# Substitutions in a minibinder against a bacterial YhcH/YjgK/YiaL family protein

The target was a bacterial YhcH/YjgK/YiaL family protein.

Target sequence: MILDDLSNASLYHGLHPSLKEAFDFLEQADLKGLAPGRHAICGERVFAGVDEYQTKKPEAGFWEAHRKHVDVQVVLLGQEWIGVGRVSDMQASPYDAEKDLLKLEGHGDRILMRPGLFAVFFPQDAHMPGLAVDQPEPVKKMVIKIRWDAQDGA

Starting binder sequence: QKRFSEEEIKSLFREFYGPDSPYADSNFERFMKEVKDIEGGLVSSDDLLEAAEEVMPERAYRFYDFVMQ

Predicted starting complex, target first:
């Protein structure tokens, strides 16, 4: 897992070419003006989803991880807690390959996401996003999905 | 395959986003613009998911599961 200021994104360019593509998009885009919906960055391998929603109380959250994609999560307006932990410390349900979704049960920590920050969740990173800080509040969030299967490195 | 009227989808958006959410109606309107086929005034569950993937790509499967329950 990575958590850092957007101004430090260049420190991570060398980790993977697709991660650099995601950070180049973050540097060039008008983040305040991004419309909700899907934005292609590099075909289907790298794309952004922009959504607007109400945060939820922690009791309504669930732990998740992805095997086929890496998430770069950026809050554009508002704030949320994201629960964070390691998949290896949790109990996984059967993986849903069609949804690229691993649901988990367990315990973790929290990070506060607000404008100016980014977080990266790799396949080993469990996360529980969209949690209310105090009360359910509006948030606008971008998630960059990066295709991350063994095909690229194997 | 389950099919939905436009009015049913609008109601499902309001329920999914919550009672006082300012986002339900605008996302519903964007969703309806993304629907590829309306047959007899109805949207299939497959076309619903496809449109949801364009409007709310991070939440599309959550919305689909909500609608299909």
């Amino acid at each position: 897992m990575i958590l850092d200021d957007l101004s430090n994104a260049s420190l991570y360019h060398g980790l993977h070419p697709s991660l650099k593509e995601a950070f180049d998009f973050l540097e060039q885009a008008d983040l305040k003006g991004l419309a909700p919906g899907r934005h292609a960055i590099c075909g289907e391998r790298v794309f952004a989803g922009v959504d607007e929603y109400q945060t939820k109380k922690p009791e309504a959250g669930f732990w998740e991880a992805h095997r086929k994609h890496v998430d770069v999560q950026v809050v554009l307006l508002g704030q949320e807690w994201i629960g964070v932990g390691r998949v290896s410390d949790m109990q996984a349900s059967p993986y849903d390959a069609e949804k690229d979704l691993l649901k988990l049960e367990g315990h973790g920590d929290r990070i506060l996401m607000r404008p100016g920050l980014f977080a990266v969740f790799f396949p080993q990173d469990a996360h529980m996003p969209g949690l209310a800080v105090d009360q359910p509040e509006p948030v606008k969030k971008m998630v960059i999905k990066i295709r991350w299967d063994a095909q690229d490195g194997a | 395959q389950k099919r939905f009227s436009e009015e049913e989808i609008k109601s499902l958006f309001r329920e999914f986003y919550g009672p006082d959410s300012p986002y339900a109606d605008s996302n519903f309107e964007r969703f309806m613009k993304e629907v590829k086929d309306i047959e007899g005034g109805l949207v299939s569950s497959d076309d619903l998911l496809e449109a949801a993937e364009e409007v709310m790509p991070e939440r599309a499967y959550r919305f689909y599961d909500f609608v299909m329950q």

All structures and changes in binding described here were computed predictions, and none was measured experimentally.

## 1. R30V and R62N

The first mutant introduced R30V and R62N into the starting design, the initial reference. Binder R30 had rested on target P36, while binder R62 had touched target F62 and formed a salt bridge with target E64, near the like-charged target K56.

The pair was expected to reduce affinity. No reliable binding pose emerged, perhaps because the shorter side chains could not replace the arginines' contacts.

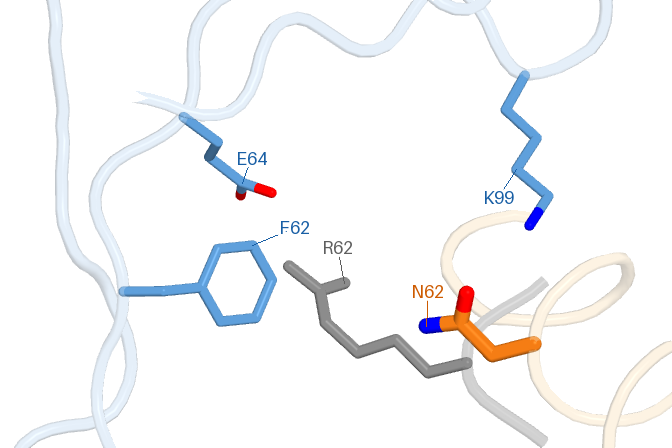
Binder R62N near target F62, E64 and K99, with the old side chain gray, the new one orange and target residues blue. Throughout, dashed lines are the polar contacts of just the one model drawn; some don't hold up in repeat predictions, and the text doesn't count them.

## 2. Y17T and Y61H

Y17T and Y61H replaced two binder tyrosines. The first had grazed target D51, E52 and Q54, and the second had lain against target K99.

Predicted affinity was essentially unchanged, and the reference was kept. Histidine still met target K99, suggesting that another ring could serve there, whereas threonine found no stable partner. Binder P22 gained contact with target Q54, and binder R59 left target Y53.

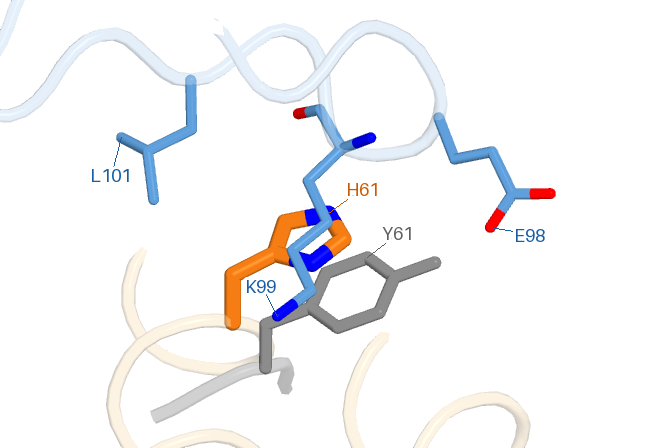
Binder Y61H beside target E98, K99 and L101.

## 3. Y23V and M56R

Y23V removed a ring that had contacted target E52, Y53 and P138, and M56R replaced a loop methionine that had only brushed target D51.

This mutant was far inferior by the score and could not be placed confidently on the target. Either substitution might have contributed, although a charged arginine may have been ill suited to the surroundings of a hydrophobic methionine.

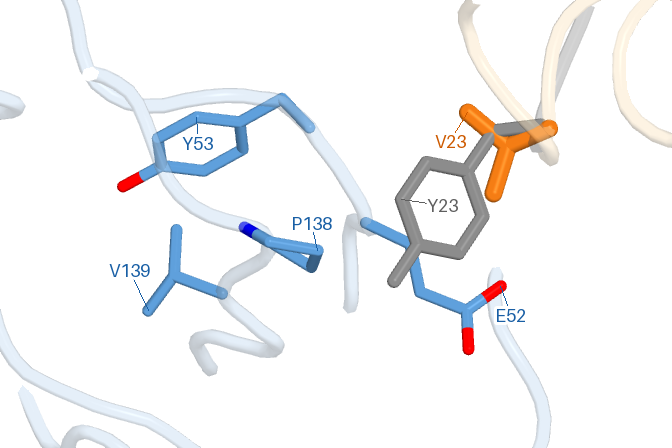
Binder Y23V, overlaid on the reference pose, with target E52, Y53 and P138.

## 4. R59Q and R62Y

R59Q and R62Y removed two positive charges from helix 4. Binder R59 had touched target Y53, and binder R62 had sat among target K56, F62 and E64.

The substitutions were expected to enhance affinity, and the mutant became the reference. Glutamine kept the target Y53 contact and made a backbone hydrogen bond to target D51. Tyrosine lay against target K56 and F62 and hydrogen-bonded to target E64. It plausibly relieved repulsion from the lysine while still offering the glutamate a partner, though its contribution was not isolated.

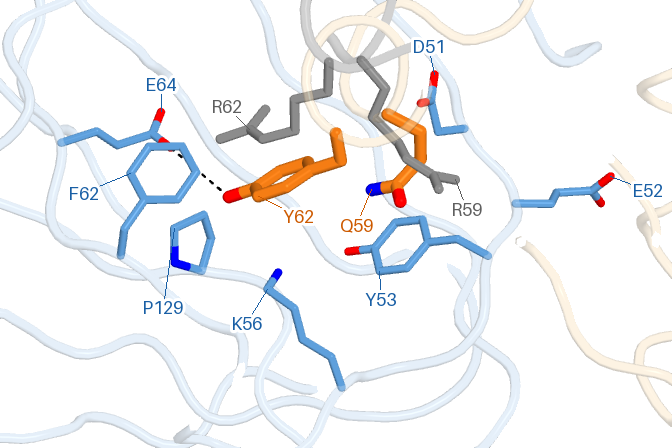
Binder R62Y and R59Q among target D51, Y53, K56, F62 and E64.

## 5. Y23D and P57N

Y23D and P57N placed small polar residues at two packing positions. The tyrosine had covered target E52, Y53 and P138, and the proline had nestled against target G37, G49 and D51.

A large reduction in affinity was expected, and no dependable pose was found. Aspartate may have been repelled by target E52, and asparagine may have fitted the glycine surface less closely than proline's compact ring.

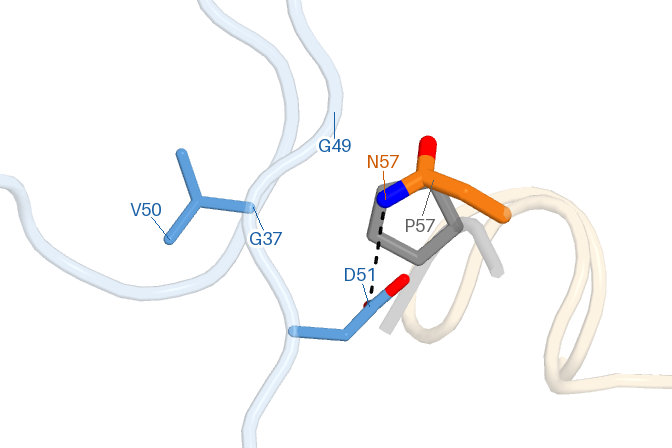
Binder P57N beside target G37, G49, V50 and D51.

## 6. E53K and E58S

E53K reversed the charge of a binder residue with no stable target contact. E58S shortened a glutamate that had touched target D51 and V143, with a backbone hydrogen bond to the former.

The mutant was superior by the score and was adopted as the reference. Serine kept the backbone bond and added a side-chain hydrogen bond to target D51. Lysine only grazed target R38, whose backbone now bonded to that of binder E54. Removing a carboxylate from beside the target aspartate probably helped, although the substitutions were not tested separately.

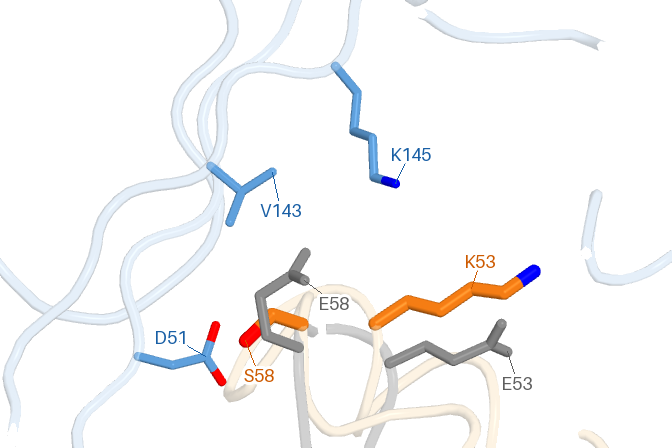
Binder E58S and E53K, with target D51, V143 and K145.

## 7. M56F and Y62R

M56F altered the methionine bordering target D51, while Y62R restored arginine where tyrosine had contacted target F62 and hydrogen-bonded to target E64.

Affinity was expected to fall sharply. Arginine regained its salt bridge to target E64 but again approached target K56, and binder Q59 lost contact with target Y53. Renewed repulsion was a plausible cause, although the phenylalanine, still marginal to the interface, could have disturbed the binder's loop.

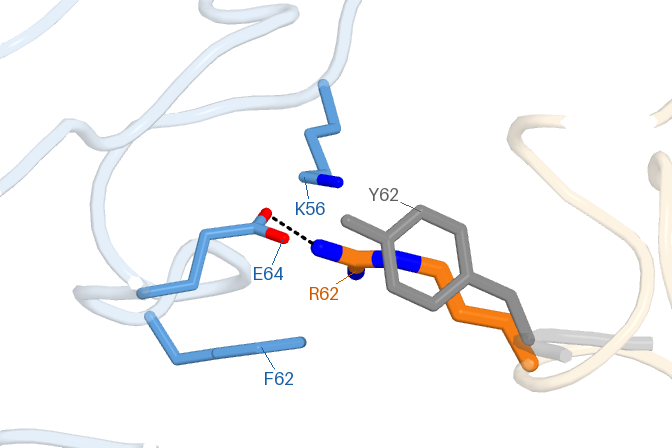
Binder Y62R with target K56, F62 and E64.

## 8. E54L and Y61D

E54L replaced a glutamate joined to target R38 by a salt bridge and a backbone hydrogen bond. Y61D replaced a tyrosine that had leaned on target K99 and bonded to the backbone of target E98.

By the score, this combination was inferior. Leucine touched target R38 but made neither polar interaction, and aspartate met target L101 close to the acidic target E64. Lost bonds and new repulsion probably outweighed the contacts gained elsewhere.

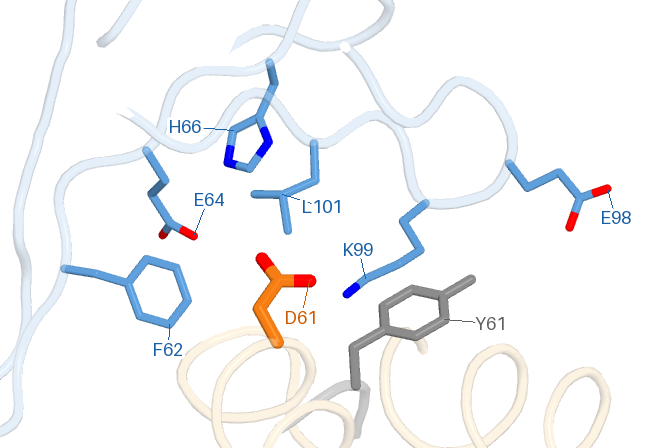
Binder Y61D among target E64, E98, K99 and L101.

## 9. Y23H and S58A

Y23H changed the ring lying on target E52, Y53 and P138, and S58A removed the hydroxyl bonded to target D51.

The mutant scored about level with the reference, which was retained. Histidine contacted only target E52, while alanine kept the backbone bond and fitted against target D51 and Y53. The hydroxyl thus appeared dispensable, although new contacts from binder D46, L49 and K53 to target K99 may have masked a cost.

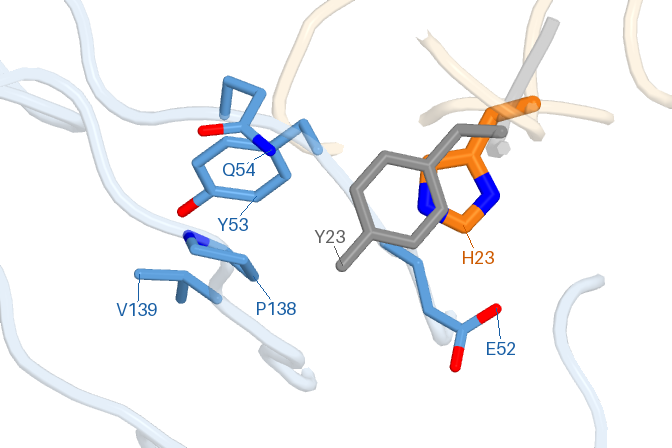
Binder Y23H near target E52, Y53 and P138.

## 10. K2E and Y23V

K2E reversed a charge near the binder's N-terminus that had no steady target partner. It was combined with Y23V, at the tyrosine spanning target E52, Y53 and P138.

This pair was expected to enhance affinity, and both substitutions entered the reference. Valine touched only target E52 and the new glutamate stayed unengaged, so the contacts did not explain the gain. Valine's acceptance here pointed to M56R as the likelier liability in mutant 3, albeit in a different background.

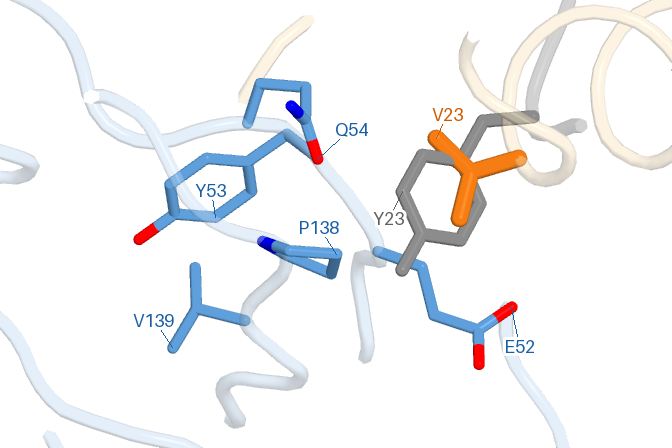
Binder Y23V near target E52, Y53 and P138.

## 11. V23R and P57H

V23R and P57H enlarged the valine beside target E52 and the proline seated on target G37 and G49.

The result was far inferior by the score, with no trustworthy pose. Glycines allow a partner to approach the backbone closely, and histidine may have been too bulky for that fit, though the arginine could also have contributed.

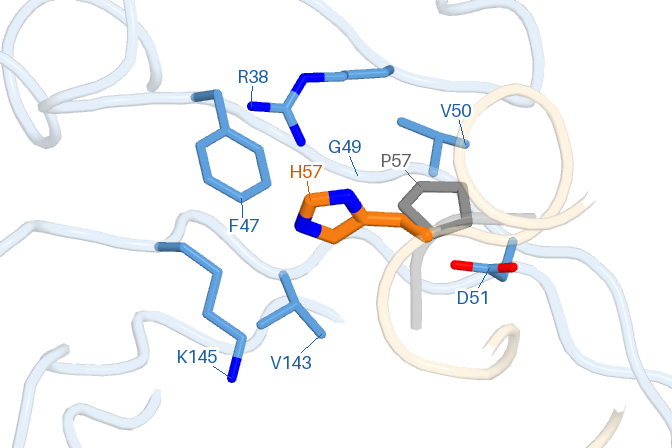
Binder P57H, overlaid on the reference pose, with target R38, F47, G49 and D51.

## 12. P57A and Y61F

P57A trimmed the proline on target G37 and G49. Y61F removed the hydroxyl from the tyrosine that had engaged target K99 and the backbone of target E98.

Together they were expected to reduce affinity greatly. Alanine reached only target G49, and phenylalanine kept only target K99. The binder shifted, its D65 exchanging target K99 for K103 as a salt-bridge partner, which suggested that the lost contacts had helped to position helix 4.

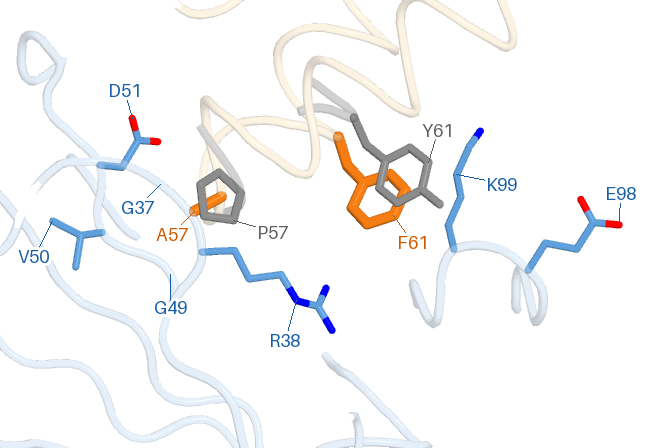
Binder P57A and Y61F with target G37, G49, E98 and K99.

## 13. R30V and D65N

R30V shortened the arginine resting on target P36, and D65N neutralized the aspartate paired with target K99.

The mutant proved markedly inferior by the score. In a shifted pose, valine had no stable contact, while asparagine touched target F62 and hydrogen-bonded to target K103. Binder Y17, V23 and N27 lost their contacts along target E52 and Y53, so one or both original residues probably helped to orient the binder.

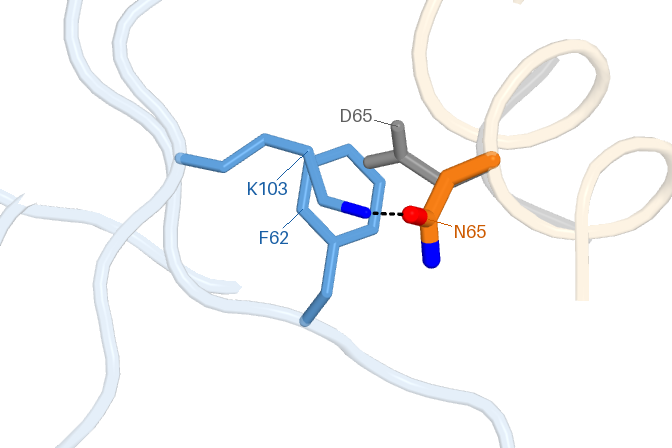
Binder D65N with target F62 and K103, the reference binder overlaid on the new pose.

## 14. R30Y and P57V

R30Y put an aromatic ring at the position contacting target P36, and P57V put a branched side chain at the one contacting target G37 and G49.

A steep loss of affinity was predicted, and the binder's placement was uncertain. Valine may have matched proline's hydrophobicity without supplying its shape or backbone restraint, but the loss of binder R30 offered another explanation.

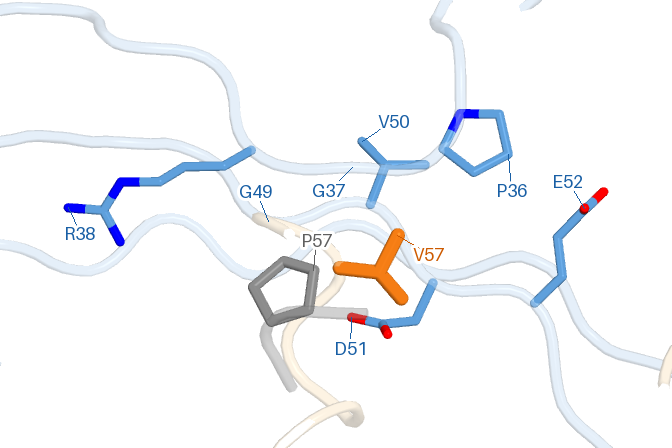
Binder P57V, overlaid on the reference pose, with target P36, G37, G49 and D51.

## 15. Y17R and V55A

Y17R replaced a tyrosine that by now lay against target Y53. V55A shrank a valine that had lightly touched target P36, G37 and V50.

The score placed this mutant far below the reference. Arginine made no lasting contact, and alanine no longer reached target V50. New hydrogen bonds from binder S26 and N27 apparently could not offset the loss of hydrophobic packing.

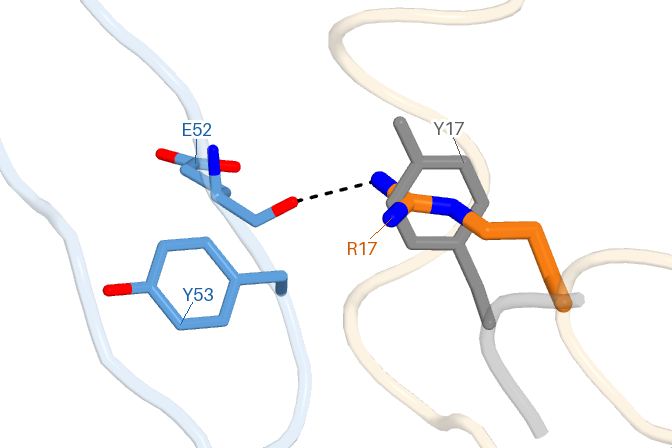
Binder Y17R beside target E52 and Y53.

## 16. S21N and M56H

S21N and M56H changed two binder loop residues that had only skimmed target Q54 and D51, respectively.

They were expected to reduce affinity severely. Both faint contacts persisted, although binder N27 lost its hydrogen bond to the backbone of target E52. So small a change hardly explained the outcome, and an effect on the binder's own conformation was possible.

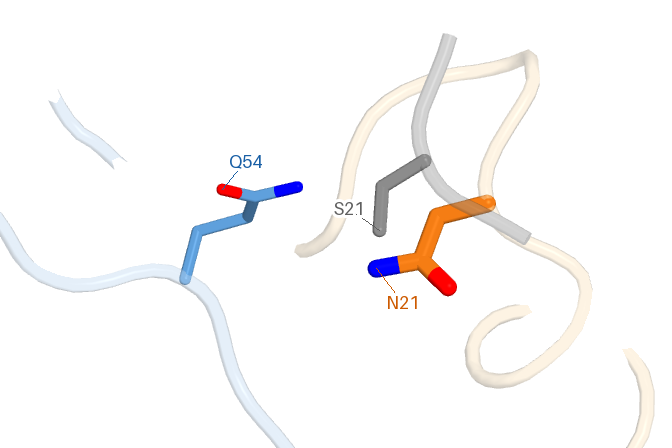
Binder S21N beside target Q54.

## 17. E54R and Y61F

E54R reversed the charge of the residue whose backbone bonded to target R38. Y61F again altered the tyrosine at target E98 and K99.

This mutant was inferior by the score. The backbone bond to target R38 and the packing against target K99 survived, but the bond to target E98 disappeared. That loss, or a positive charge near the target arginine, may have been responsible.

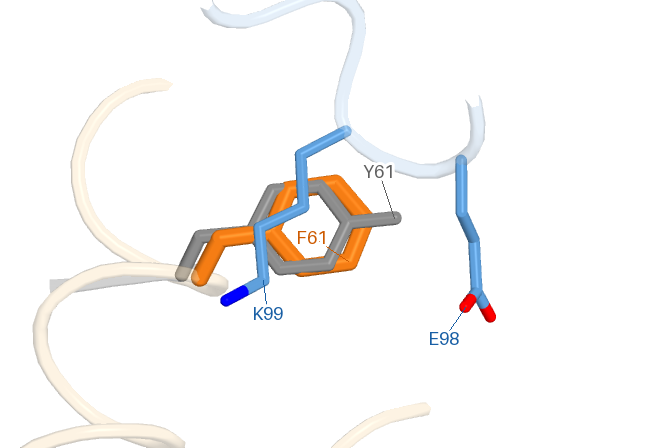
Binder Y61F beside target E98 and K99.

## 18. Y17N and S21N

Y17N and S21N substituted asparagine for the tyrosine on target Y53 and the serine bordering target Q54.

Affinity was expected to be much reduced. Binder N17 merely brushed target E52, Y53 and Q54, while binder N21 hydrogen-bonded to target Q54 and binder Q59 regained its backbone bond to target D51. These bonds seemingly did not replace aromatic packing, although S21N may have carried its own cost.

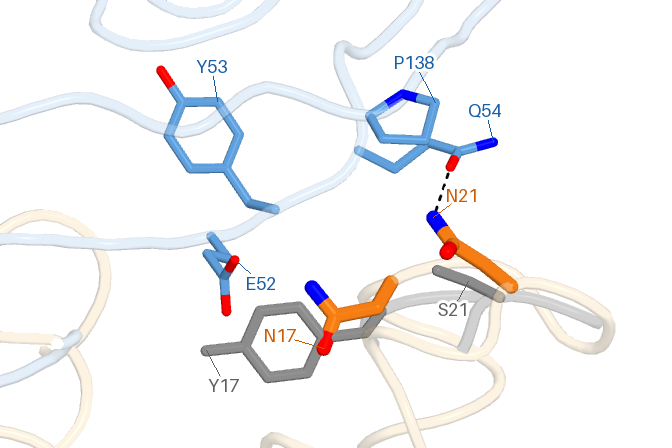
Binder Y17N and S21N with target E52, Y53, Q54 and P138.

## The final design and the target's preferences

Mutant 10 was the best design, carrying K2E, Y23V, E53K, E58S, R59Q and R62Y. It was far superior to the starting design by the score, and its interface was predicted with confidence.

Final binder sequence: QERFSEEEIKSLFREFYGPDSPVADSNFERFMKEVKDIEGGLVSSDDLLEAAKEVMPSQAYYFYDFVMQ

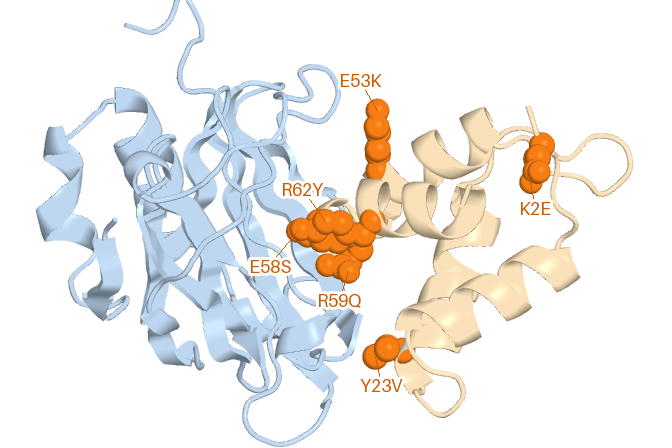
The final complex, with the target pale blue, the binder pale orange and side chains differing from the start as orange spheres.

The predictions favored an interface centered on binder helix 4, although paired substitutions left each preference an inference. Proline suited binder position 57, against target G37 and G49, and a small uncharged residue suited position 58, beside target D51. Glutamine at 59 lay on target D51 and Y53, and tyrosine at 62 met target F62 and E64 without opposing target K56. A ring at 61, preferably able to hydrogen-bond, and aspartate at 65 engaged target K99.

Supporting contacts paired binder Y17 with target Y53, binder V23 and N27 with target E52, binder R30 with target P36, and the backbone of binder E54 with target R38. Position 23 did not need an aromatic ring. On the binder, the predictions argued against acidic residues at 58 and 61, arginine at 62, and replacing R30, E54, P57 or even M56, despite that methionine's slight contact with the target.